Target, an ArnR1-like winged helix-turn-helix domain-containing protein: MTKNRSRTEITIMMLESARAGATKTRMMYKASLSHGQLIRYMKYLQQNDLLTSEKGTQVYRPTEKGLRLLSVLNDLSKMVHNSKNYHMLEP

Starting antibody Fv, with each chain numbered sequentially: VH: EVKLQESGGGLVQPGGSMKLSCVASGFTFSENLMSWVRQSPEKGLEWVAEIFSKADRSATHYAESVKGKFIISRDDSKSRLYLQMNSLRAEDTGIYYCVLFDADTGLLGYWGQGTSVTVSS VL: DIQLTQSPAFMAASPGEKVTITCSVSSSVEDLEIHWYQQKSETSPKPWIYGTSNLASGVPVRFSGSGSGTSYSLTISSMEAEDAATYYCQQRHGLKVTFGGGTKLEIK

Computed backbone of the complex, before any changes:
């Protein structure tokens, strides 16, 4: 288990897990979050308009802003490492 | 009010099979992660298996101690959770609880009264 | 795998006594949270404390939870007869769920 992941790494993992739609519990398992981390990151992502819920469902998806964030991080990774590995971008 | 009722327990010989059932009401069953937890005097409480909601394609996960022996499943149309138990051994003896996961707290949030499984020759 | 060790396995307390039950974790995991369940004789466990320190619905305020790293506790500020029960700690880290061995608390 990853112990000291960056906020950026966790954000990427959560948004990627939700790209096709995911419940909170699905994101928790796919991003290997504690329940407390899940609550904090759900709040953080929603407050920053990176993640939104589908009306009348328990399913979450990235917002347009969230998808742009993923795109920027992917492009930055290509410029620096010529790869798709994003974990080295966290300061 | 959430209600969970287990059934299907009893006495079984080592090597035998048994299928547990849990009838659920008071919540939208298909939208919820469900689990089985067992309890014995020797091992105390032991998480056994879980099955995700329909929205997460009912994905399953098992404790290492039962992997390959037990199969968790659900029938959302009947609001029923199942546990197929194969190759039973004495250490599988215990009370089996049907459990509704509480996503808001992270708790194993609602427990049935349990059904007793005894594996003995 | 994370293992939880509860201590003591058994204790008795007089009405009004402060009670502390400990849950020790086999390895330190950042942001690990401990849940607690109360189980009375011939009943199923009931949620009691979640996320280390939050009281479940209906739990008296004399209960509290605390801890970090490898040491967590459940505390009763003033023991009452209805608090006699077995208490279990529990954690989840990713896909792995484990329970402590339980602490049986009796009233003197």
């Amino acid at each position: 288990m990853t112990k000291n992941r960056s906020r950026t790494e966790i954000t990427i993992m959560m948004l990627e897990s939700a790209r096709a739609g995911a419940t909170k519990t699905r994101m928790m398992y796919k991003a290997s979050l504690s329940h407390g981390q899940l609550i904090r990151y759900m709040k953080y992502l929603q407050q920053n308009d990176l993640l939104t819920s589908e009306k009348g469902t328990q399913v979450y998806r990235p917002t347009e802003k969230g998808l742009r964030l993923l795109s920027v991080l992917n492009d930055l990774s290509k410029m620096v490492h010529n790869s798709k590995n994003y974990h080295m971008l966290e300061p | 009010e959430v209600k969970l009722q287990e059934s299907g327990g009893g006495l079984v010989q080592p090597g035998g099979s048994m299928k547990l059932s849990c009838v659920a009401s008071g919540f939208t069953f298909s939208e919820n992660l469900m689990s089985w937890v067992r309890q014995s005097p020797e091992k105390g409480l032991e998480w056994v298996a879980e099955i995700f909601s329909k929205a997460d394609r009912s994905a399953t996960h098992y404790a290492e101690s039962v992997k390959g022996k037990f199969i968790i499943s659900r029938d959302d149309s009947k609001s029923r959770l199942y546990l197929q138990m194969n190759s039973l051994r004495a250490e599988d003896t215990g009370i089996y609880y049907c459990v509704l996961f509480d996503a808001d707290t992270g708790l194993l949030g609602y427990w049935g009264q349990g059904t007793s499984v005894t594996v003995s020759s | 795998d994370i293992q939880l060790t509860q201590s003591p396995a058994f204790m008795a307390a007089s009405p009004g006594e402060k009670v502390t039950i400990t849950c020790s974790v086999s390895s330190s995991v950042e942001d690990l949270e401990i849940h607690w369940y109360q189980q009375k004789s011939e009943t199923s466990p009931k949620p009691w404390i979640y996320g280390t320190s939050n009281l479940a619905s209906g739990v008296p305020v004399r209960f509290s939870g605390s801890g970090s790293g490898t040491s967590y506790s459940l505390t009763i500020s003033s023991m009452e007869a209805e608090d006699a029960a077995t208490y279990y700690c529990q954690q989840r880290h990713g896909l792995k769920v484990t329970f402590g061995g339980g602490t049986k608390l009796e009233i003197k």

All structures and binding effects described here were computed, not measured.

## Heavy Ala55→Tyr/Asp56→Ser

In CDR-H2 of the starting template, heavy Ala55 grazed target Thr23 and Val59, while heavy Asp56 hydrogen-bonded to Thr23 and lay against it and Arg26. What Ala55→Tyr/Asp56→Ser did was sharply reduce predicted binding. No reliable complex emerged, and either added bulk or the loss of aspartate could have been responsible.

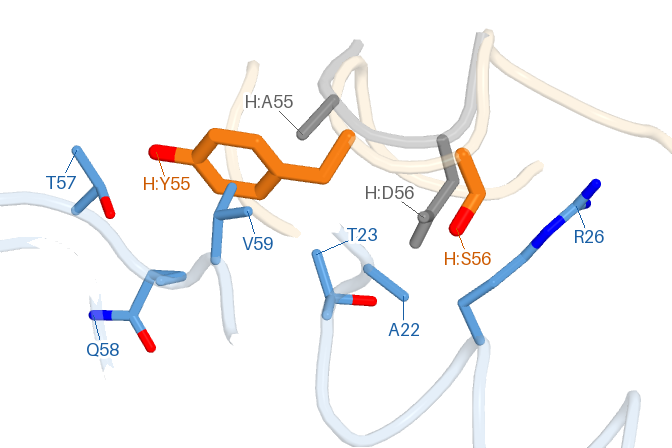
Heavy Ala55→Tyr/Asp56→Ser overlaid on the template pose near target Thr23, Arg26 and Val59, with old side chains gray, new ones orange and target residues blue. Throughout, dashed lines are the polar contacts of just the one model drawn; the discussion ignores those that don't recur across predictions.

## Light Glu33→Arg

Light Glu33 in CDR-L1 hydrogen-bonded to the backbone of target Gly36. Under Glu33→Arg, the modelled interaction was essentially undisturbed, and the template was retained. Arginine rested against Gly36 instead, and contacts gained and lost elsewhere, notably around target Tyr29, may have balanced out.

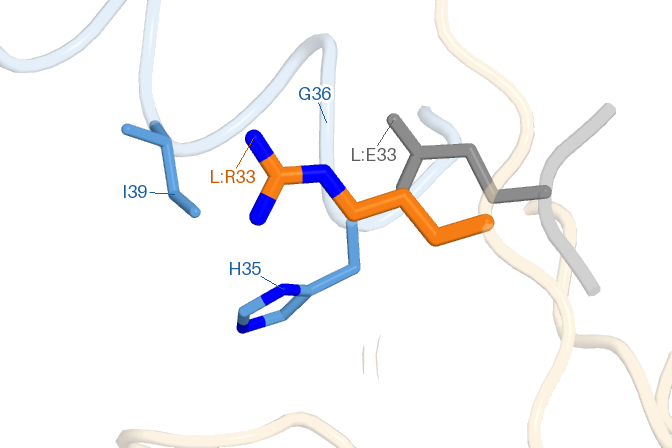
Light Glu33→Arg with target His35, Gly36 and Ile39.

## Heavy Arg57→Gly

Heavy Arg57 in CDR-H2 had no persistent target contact. Carrying Arg57→Gly, the antibody was predicted to bind less readily. Glycine also lacked a steady partner, but packing around target Tyr29 rearranged, perhaps because the loop became more flexible.

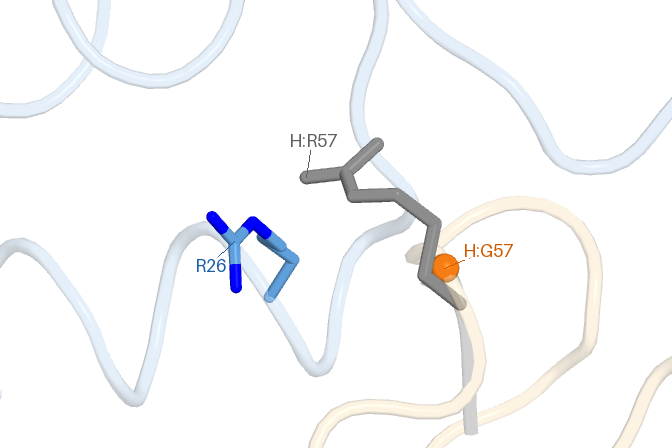
Heavy Arg57→Gly with target Arg26.

## Heavy Asp56→Tyr

This mutation replaced the aspartate that engaged target Thr23 and Arg26. With tyrosine swapped in, the antibody ended up a far weaker predicted binder. No convincing binding mode was found, suggesting that a large ring could not substitute for the compact carboxylate.

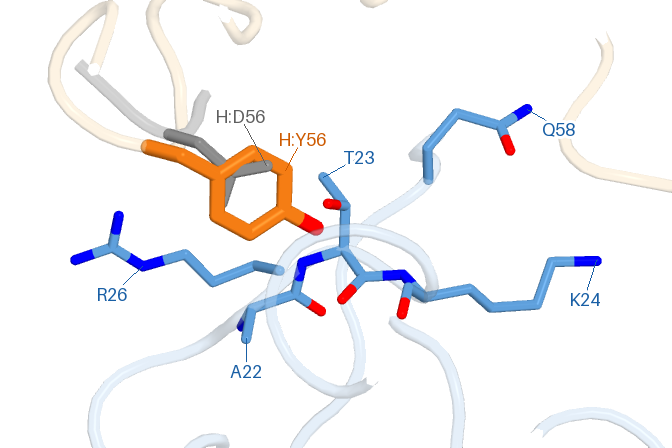
Heavy Asp56→Tyr overlaid on the template pose near target Thr23 and Arg26.

## Heavy Ala55→Arg/light Leu95→Glu

Heavy Ala55 brushed target Thr23 and Val59, and light Leu95 in CDR-L3 leaned on target Tyr29. Once both mutations were introduced, the computed interaction weakened greatly. The variant could not be placed reliably. A charge at a nonpolar contact may have been costly, as may crowding at heavy position 55.

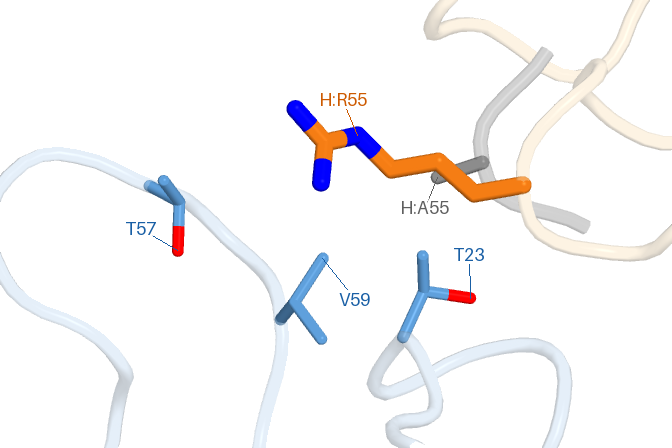
Heavy Ala55→Arg with target Thr23, Thr57 and Val59.

## Heavy Asp56→Glu/Phe101→Met

Heavy Asp56 met target Thr23 and Arg26, while heavy Phe101 in CDR-H3 covered target Thr25. The effect of Asp56→Glu/Phe101→Met was to cut predicted binding severely. No dependable structure resulted. Keeping the negative charge was apparently insufficient, although the longer acid and the lost ring were not tested separately.

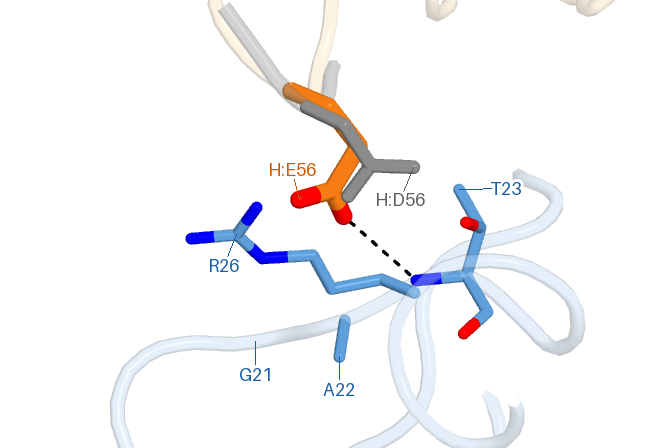
Heavy Asp56→Glu with target Ala22, Thr23 and Arg26.

## Heavy Phe52→Leu/Asp56→Ser

Heavy Phe52 in CDR-H2 spanned target Thr25, Arg26 and Tyr29, beside the bond from heavy Asp56 to target Thr23. Owing to Phe52→Leu/Asp56→Ser, the modelled interaction was badly undermined. The bound arrangement was uncertain. Smaller side chains may have left this patch poorly filled, but leucine's share was unknown.

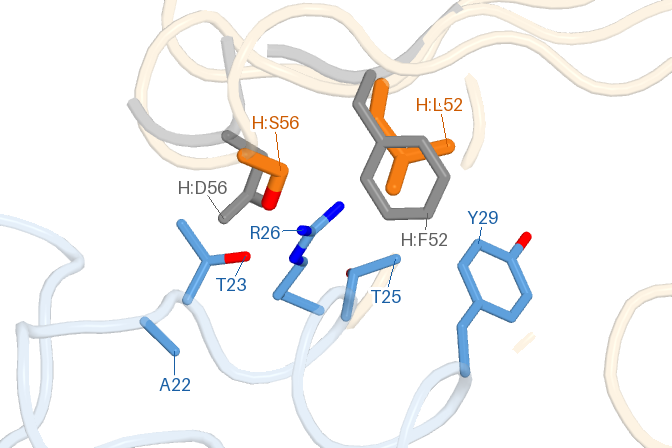
Heavy Phe52→Leu/Asp56→Ser overlaid on the template pose near target Thr23, Thr25, Arg26 and Tyr29.

## Heavy Thr105→Gln

Heavy Thr105 in CDR-H3 made only glancing contact with target His35. Bearing Thr105→Gln, the antibody was expected to bind more readily, and this variant became the template. Glutamine touched His35 just as lightly, so the contacts did not explain the gain.

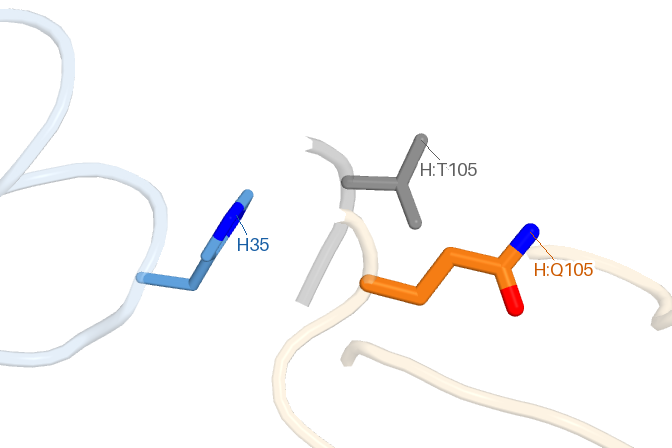
Heavy Thr105→Gln with target His35.

## Heavy Arg57→Thr/light Asp31→Glu

Heavy Arg57 now grazed target Ala20. Light Asp31 in CDR-L1 hydrogen-bonded to target Gln37 and formed a salt bridge with Arg40. With both mutations swapped in, predicted binding ended up much like that of the template, which was kept. Threonine made no lasting contact. Glutamate traded the Gln37 hydrogen bond for one from its backbone to target Ser34, and its preserved salt bridge probably helped make the exchange tolerable.

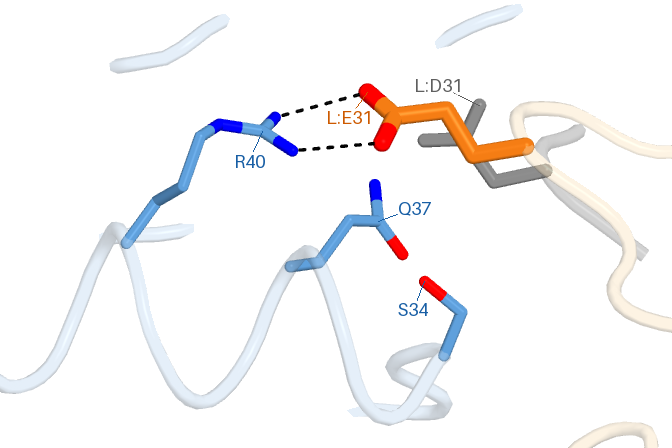
Light Asp31→Glu with target Ser34, Gln37 and Arg40.

## Light Arg92→Met

Light Arg92 in CDR-L3 lay across target Met28 and Tyr29 and hydrogen-bonded to the backbone of Leu33. Once Arg92→Met was introduced, the computed interaction strengthened, and the mutation was carried forward.

Methionine kept only the Met28 contact. Elsewhere, heavy framework residue His61 engaged target Tyr29 and heavy Asp104 formed a salt bridge with target Lys24, while some heavy-chain packing on Tyr29 and Thr25 disappeared. A neutral side chain was plausibly easier to bury beside Met28, though the rearrangement may also have contributed.

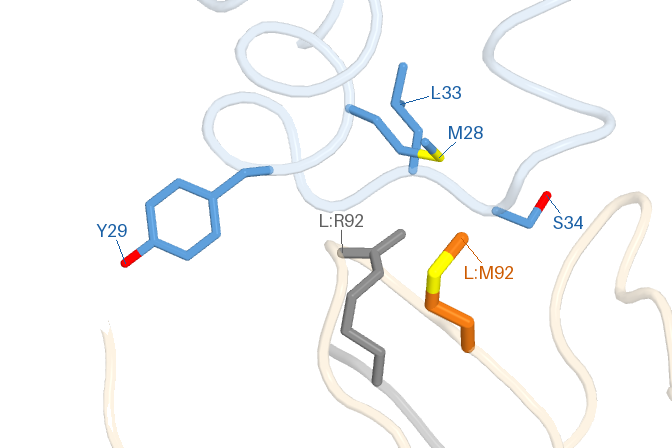
Light Arg92→Met with target Met28, Tyr29 and Leu33.

## Heavy Ala103→Ser/light His93→Phe

Heavy Ala103 in CDR-H3 skimmed target Thr25 and His35. Light His93 in CDR-L3 hydrogen-bonded to the backbone of target Ser32 and rested on Ser34. What the pair of mutations did was boost predicted binding, giving a new template.

Serine made only marginal contacts with target Lys24, Thr25 and His35. Phenylalanine gave up the hydrogen bond but spread over target Met1, Ser32, Leu33 and Ser34. Broader packing was a plausible explanation, although neither mutation was tested alone.

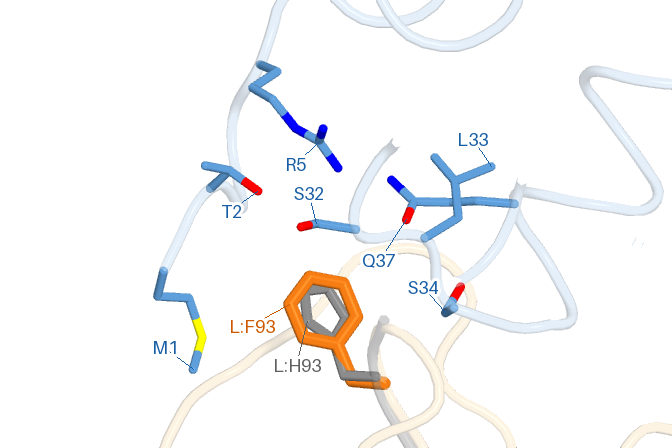
Light His93→Phe with target Met1, Ser32, Leu33 and Ser34.

## Heavy Asp104→Lys/light Met92→Asp

Heavy Asp104 in CDR-H3 paired with target Lys24 and bonded through its backbone to His35, while light Met92 adjoined target Met28. Because of these mutations, the modelled interaction was severely undermined. No trustworthy complex was obtained. Repulsion from Lys24 and burial of an acid against Met28 were both possible causes.

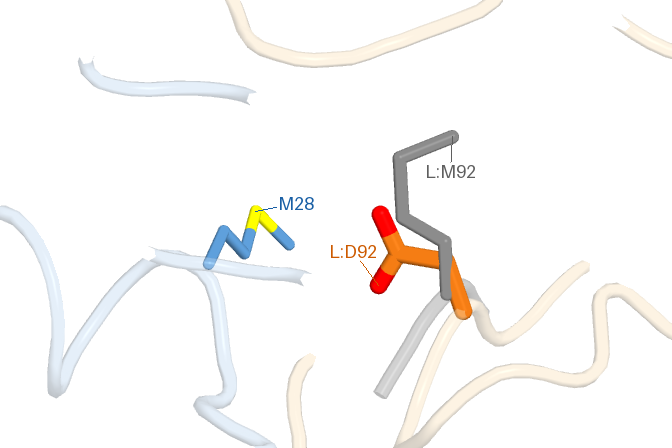
Light Met92→Asp overlaid on the template pose near target Met28.

## Heavy Asp56→Ser

In this template, heavy Asp56 hydrogen-bonded to both the side chain and backbone of target Thr23 and lay against Arg26. With Asp56→Ser alone, the antibody was predicted to bind far less readily. Its placement was unresolved. Serine probably lacked the reach and charge suited to this site, and this mutation might by itself have accounted for the losses in the earlier pairs containing it.

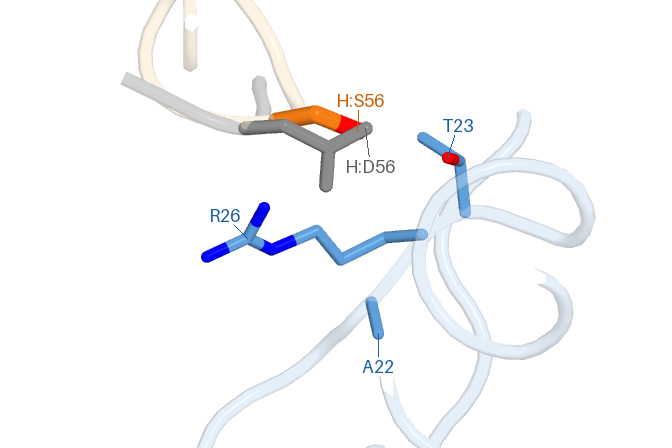
Heavy Asp56→Ser overlaid on the template pose near target Ala22, Thr23 and Arg26.

## Light Glu30→Asp

Light Glu30 in CDR-L1 hydrogen-bonded to target Ser34 and Gln37 and formed a salt bridge with Arg40. With aspartate swapped in, expected binding ended up about level with the template, which stayed in place. The shorter residue turned to target Asn4, packing there and bonding through its backbone, while heavy Phe101 gained contact with target Met28. These additions may have offset the losses.

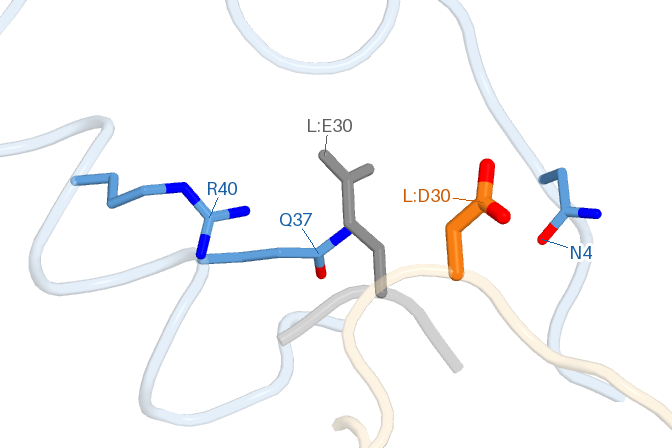
Light Glu30→Asp with target Asn4, Gln37 and Arg40.

## Heavy Ser53→Asp/Asp104→Asn

Heavy Ser53 in CDR-H2 just reached target Thr23, and heavy Asp104 engaged target Lys24 and His35. Once Ser53→Asp/Asp104→Asn was introduced, the predicted interaction weakened. The new aspartate only brushed target Thr23 and Gln58. Asparagine kept the His35 bond but reduced the Lys24 salt bridge to a hydrogen bond. The lost charge pairing may have mattered, though an effect of heavy Asp53 could not be excluded.

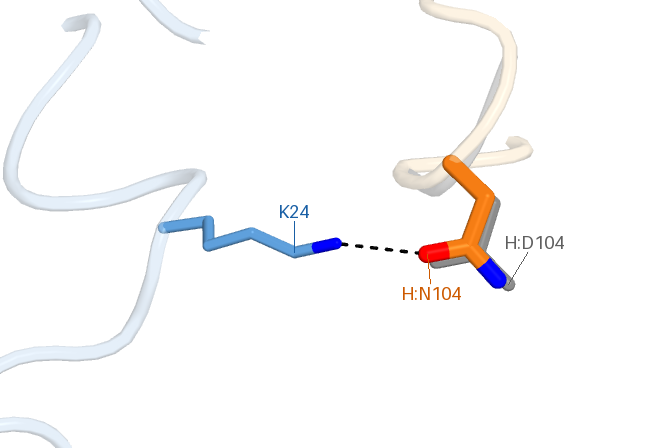
Heavy Asp104→Asn with target Lys24.

## Light Asp31→Leu/Leu95→Ser

Light Asp31 paired with target Arg40 and contacted Ser34, Gly36 and Gln37, while light Leu95 nestled among target Thr25, Met28 and Tyr29. The effect of Asp31→Leu/Leu95→Ser was to lower computed binding steeply. Leucine kept the aspartate's neighbors without the salt bridge, serine retained only Tyr29, and heavy Asp104 lost its bond to target His35. Both lost charge pairing and reduced packing could have contributed.

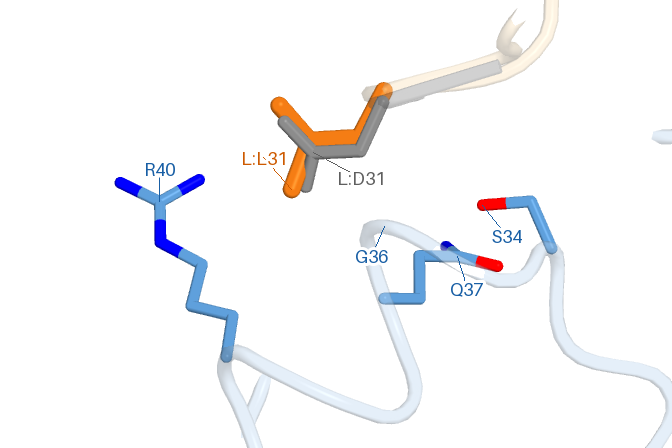
Light Asp31→Leu with target Ser34, Gly36, Gln37 and Arg40.

## The resulting design

The best design combined heavy Ala103→Ser/Thr105→Gln with light Arg92→Met/His93→Phe. It was predicted to bind far better than the starting antibody, through a confidently modelled interface.

Its sequence: VH: EVKLQESGGGLVQPGGSMKLSCVASGFTFSENLMSWVRQSPEKGLEWVAEIFSKADRSATHYAESVKGKFIISRDDSKSRLYLQMNSLRAEDTGIYYCVLFDSDQGLLGYWGQGTSVTVSS VL: DIQLTQSPAFMAASPGEKVTITCSVSSSVEDLEIHWYQQKSETSPKPWIYGTSNLASGVPVRFSGSGSGTSYSLTISSMEAEDAATYYCQQMFGLKVTFGGGTKLEIK

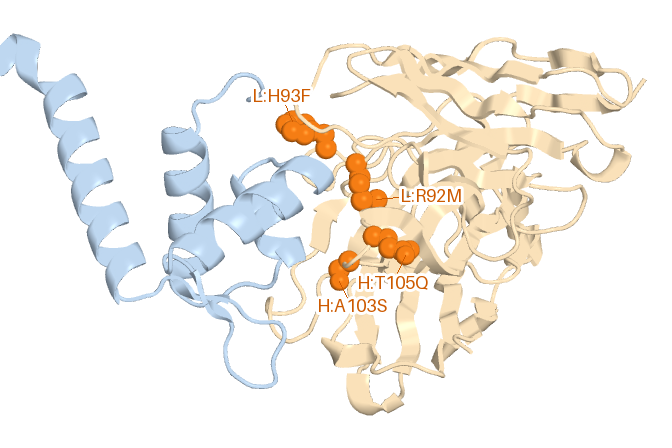
The whole final complex, with the target pale blue, the antibody pale orange and side chains differing from the start as orange spheres.

The predictions favored nonpolar packing around target Thr25, Met28 and Tyr29, supplied by heavy Phe52 and Phe101 and light Met92 and Leu95, with heavy His61 also bonding to Tyr29. Methionine was preferred to arginine at light 92, whereas support for the two phenylalanines and the leucine came from contacts and paired mutations. An aromatic ring at light 93, accompanied by serine at heavy 103, extended the packing over the target's Ser32–Ser34 loop. Glutamine at heavy 105 helped for no evident structural reason.

Around this center, the predictions favored acids: above all aspartate at heavy 56 against target Thr23 and Arg26, and probably a carboxylate at heavy 104 for target Lys24 and at light 31 for target Arg40. Light positions 30 and 33 tolerated the substitutions tried. The models argued against replacing heavy Asp56 or placing glycine at heavy 57 and, less conclusively, against bulk at heavy 55, an acid at light 92, polar residues at light 95, and removing the charge at heavy 104 or light 31.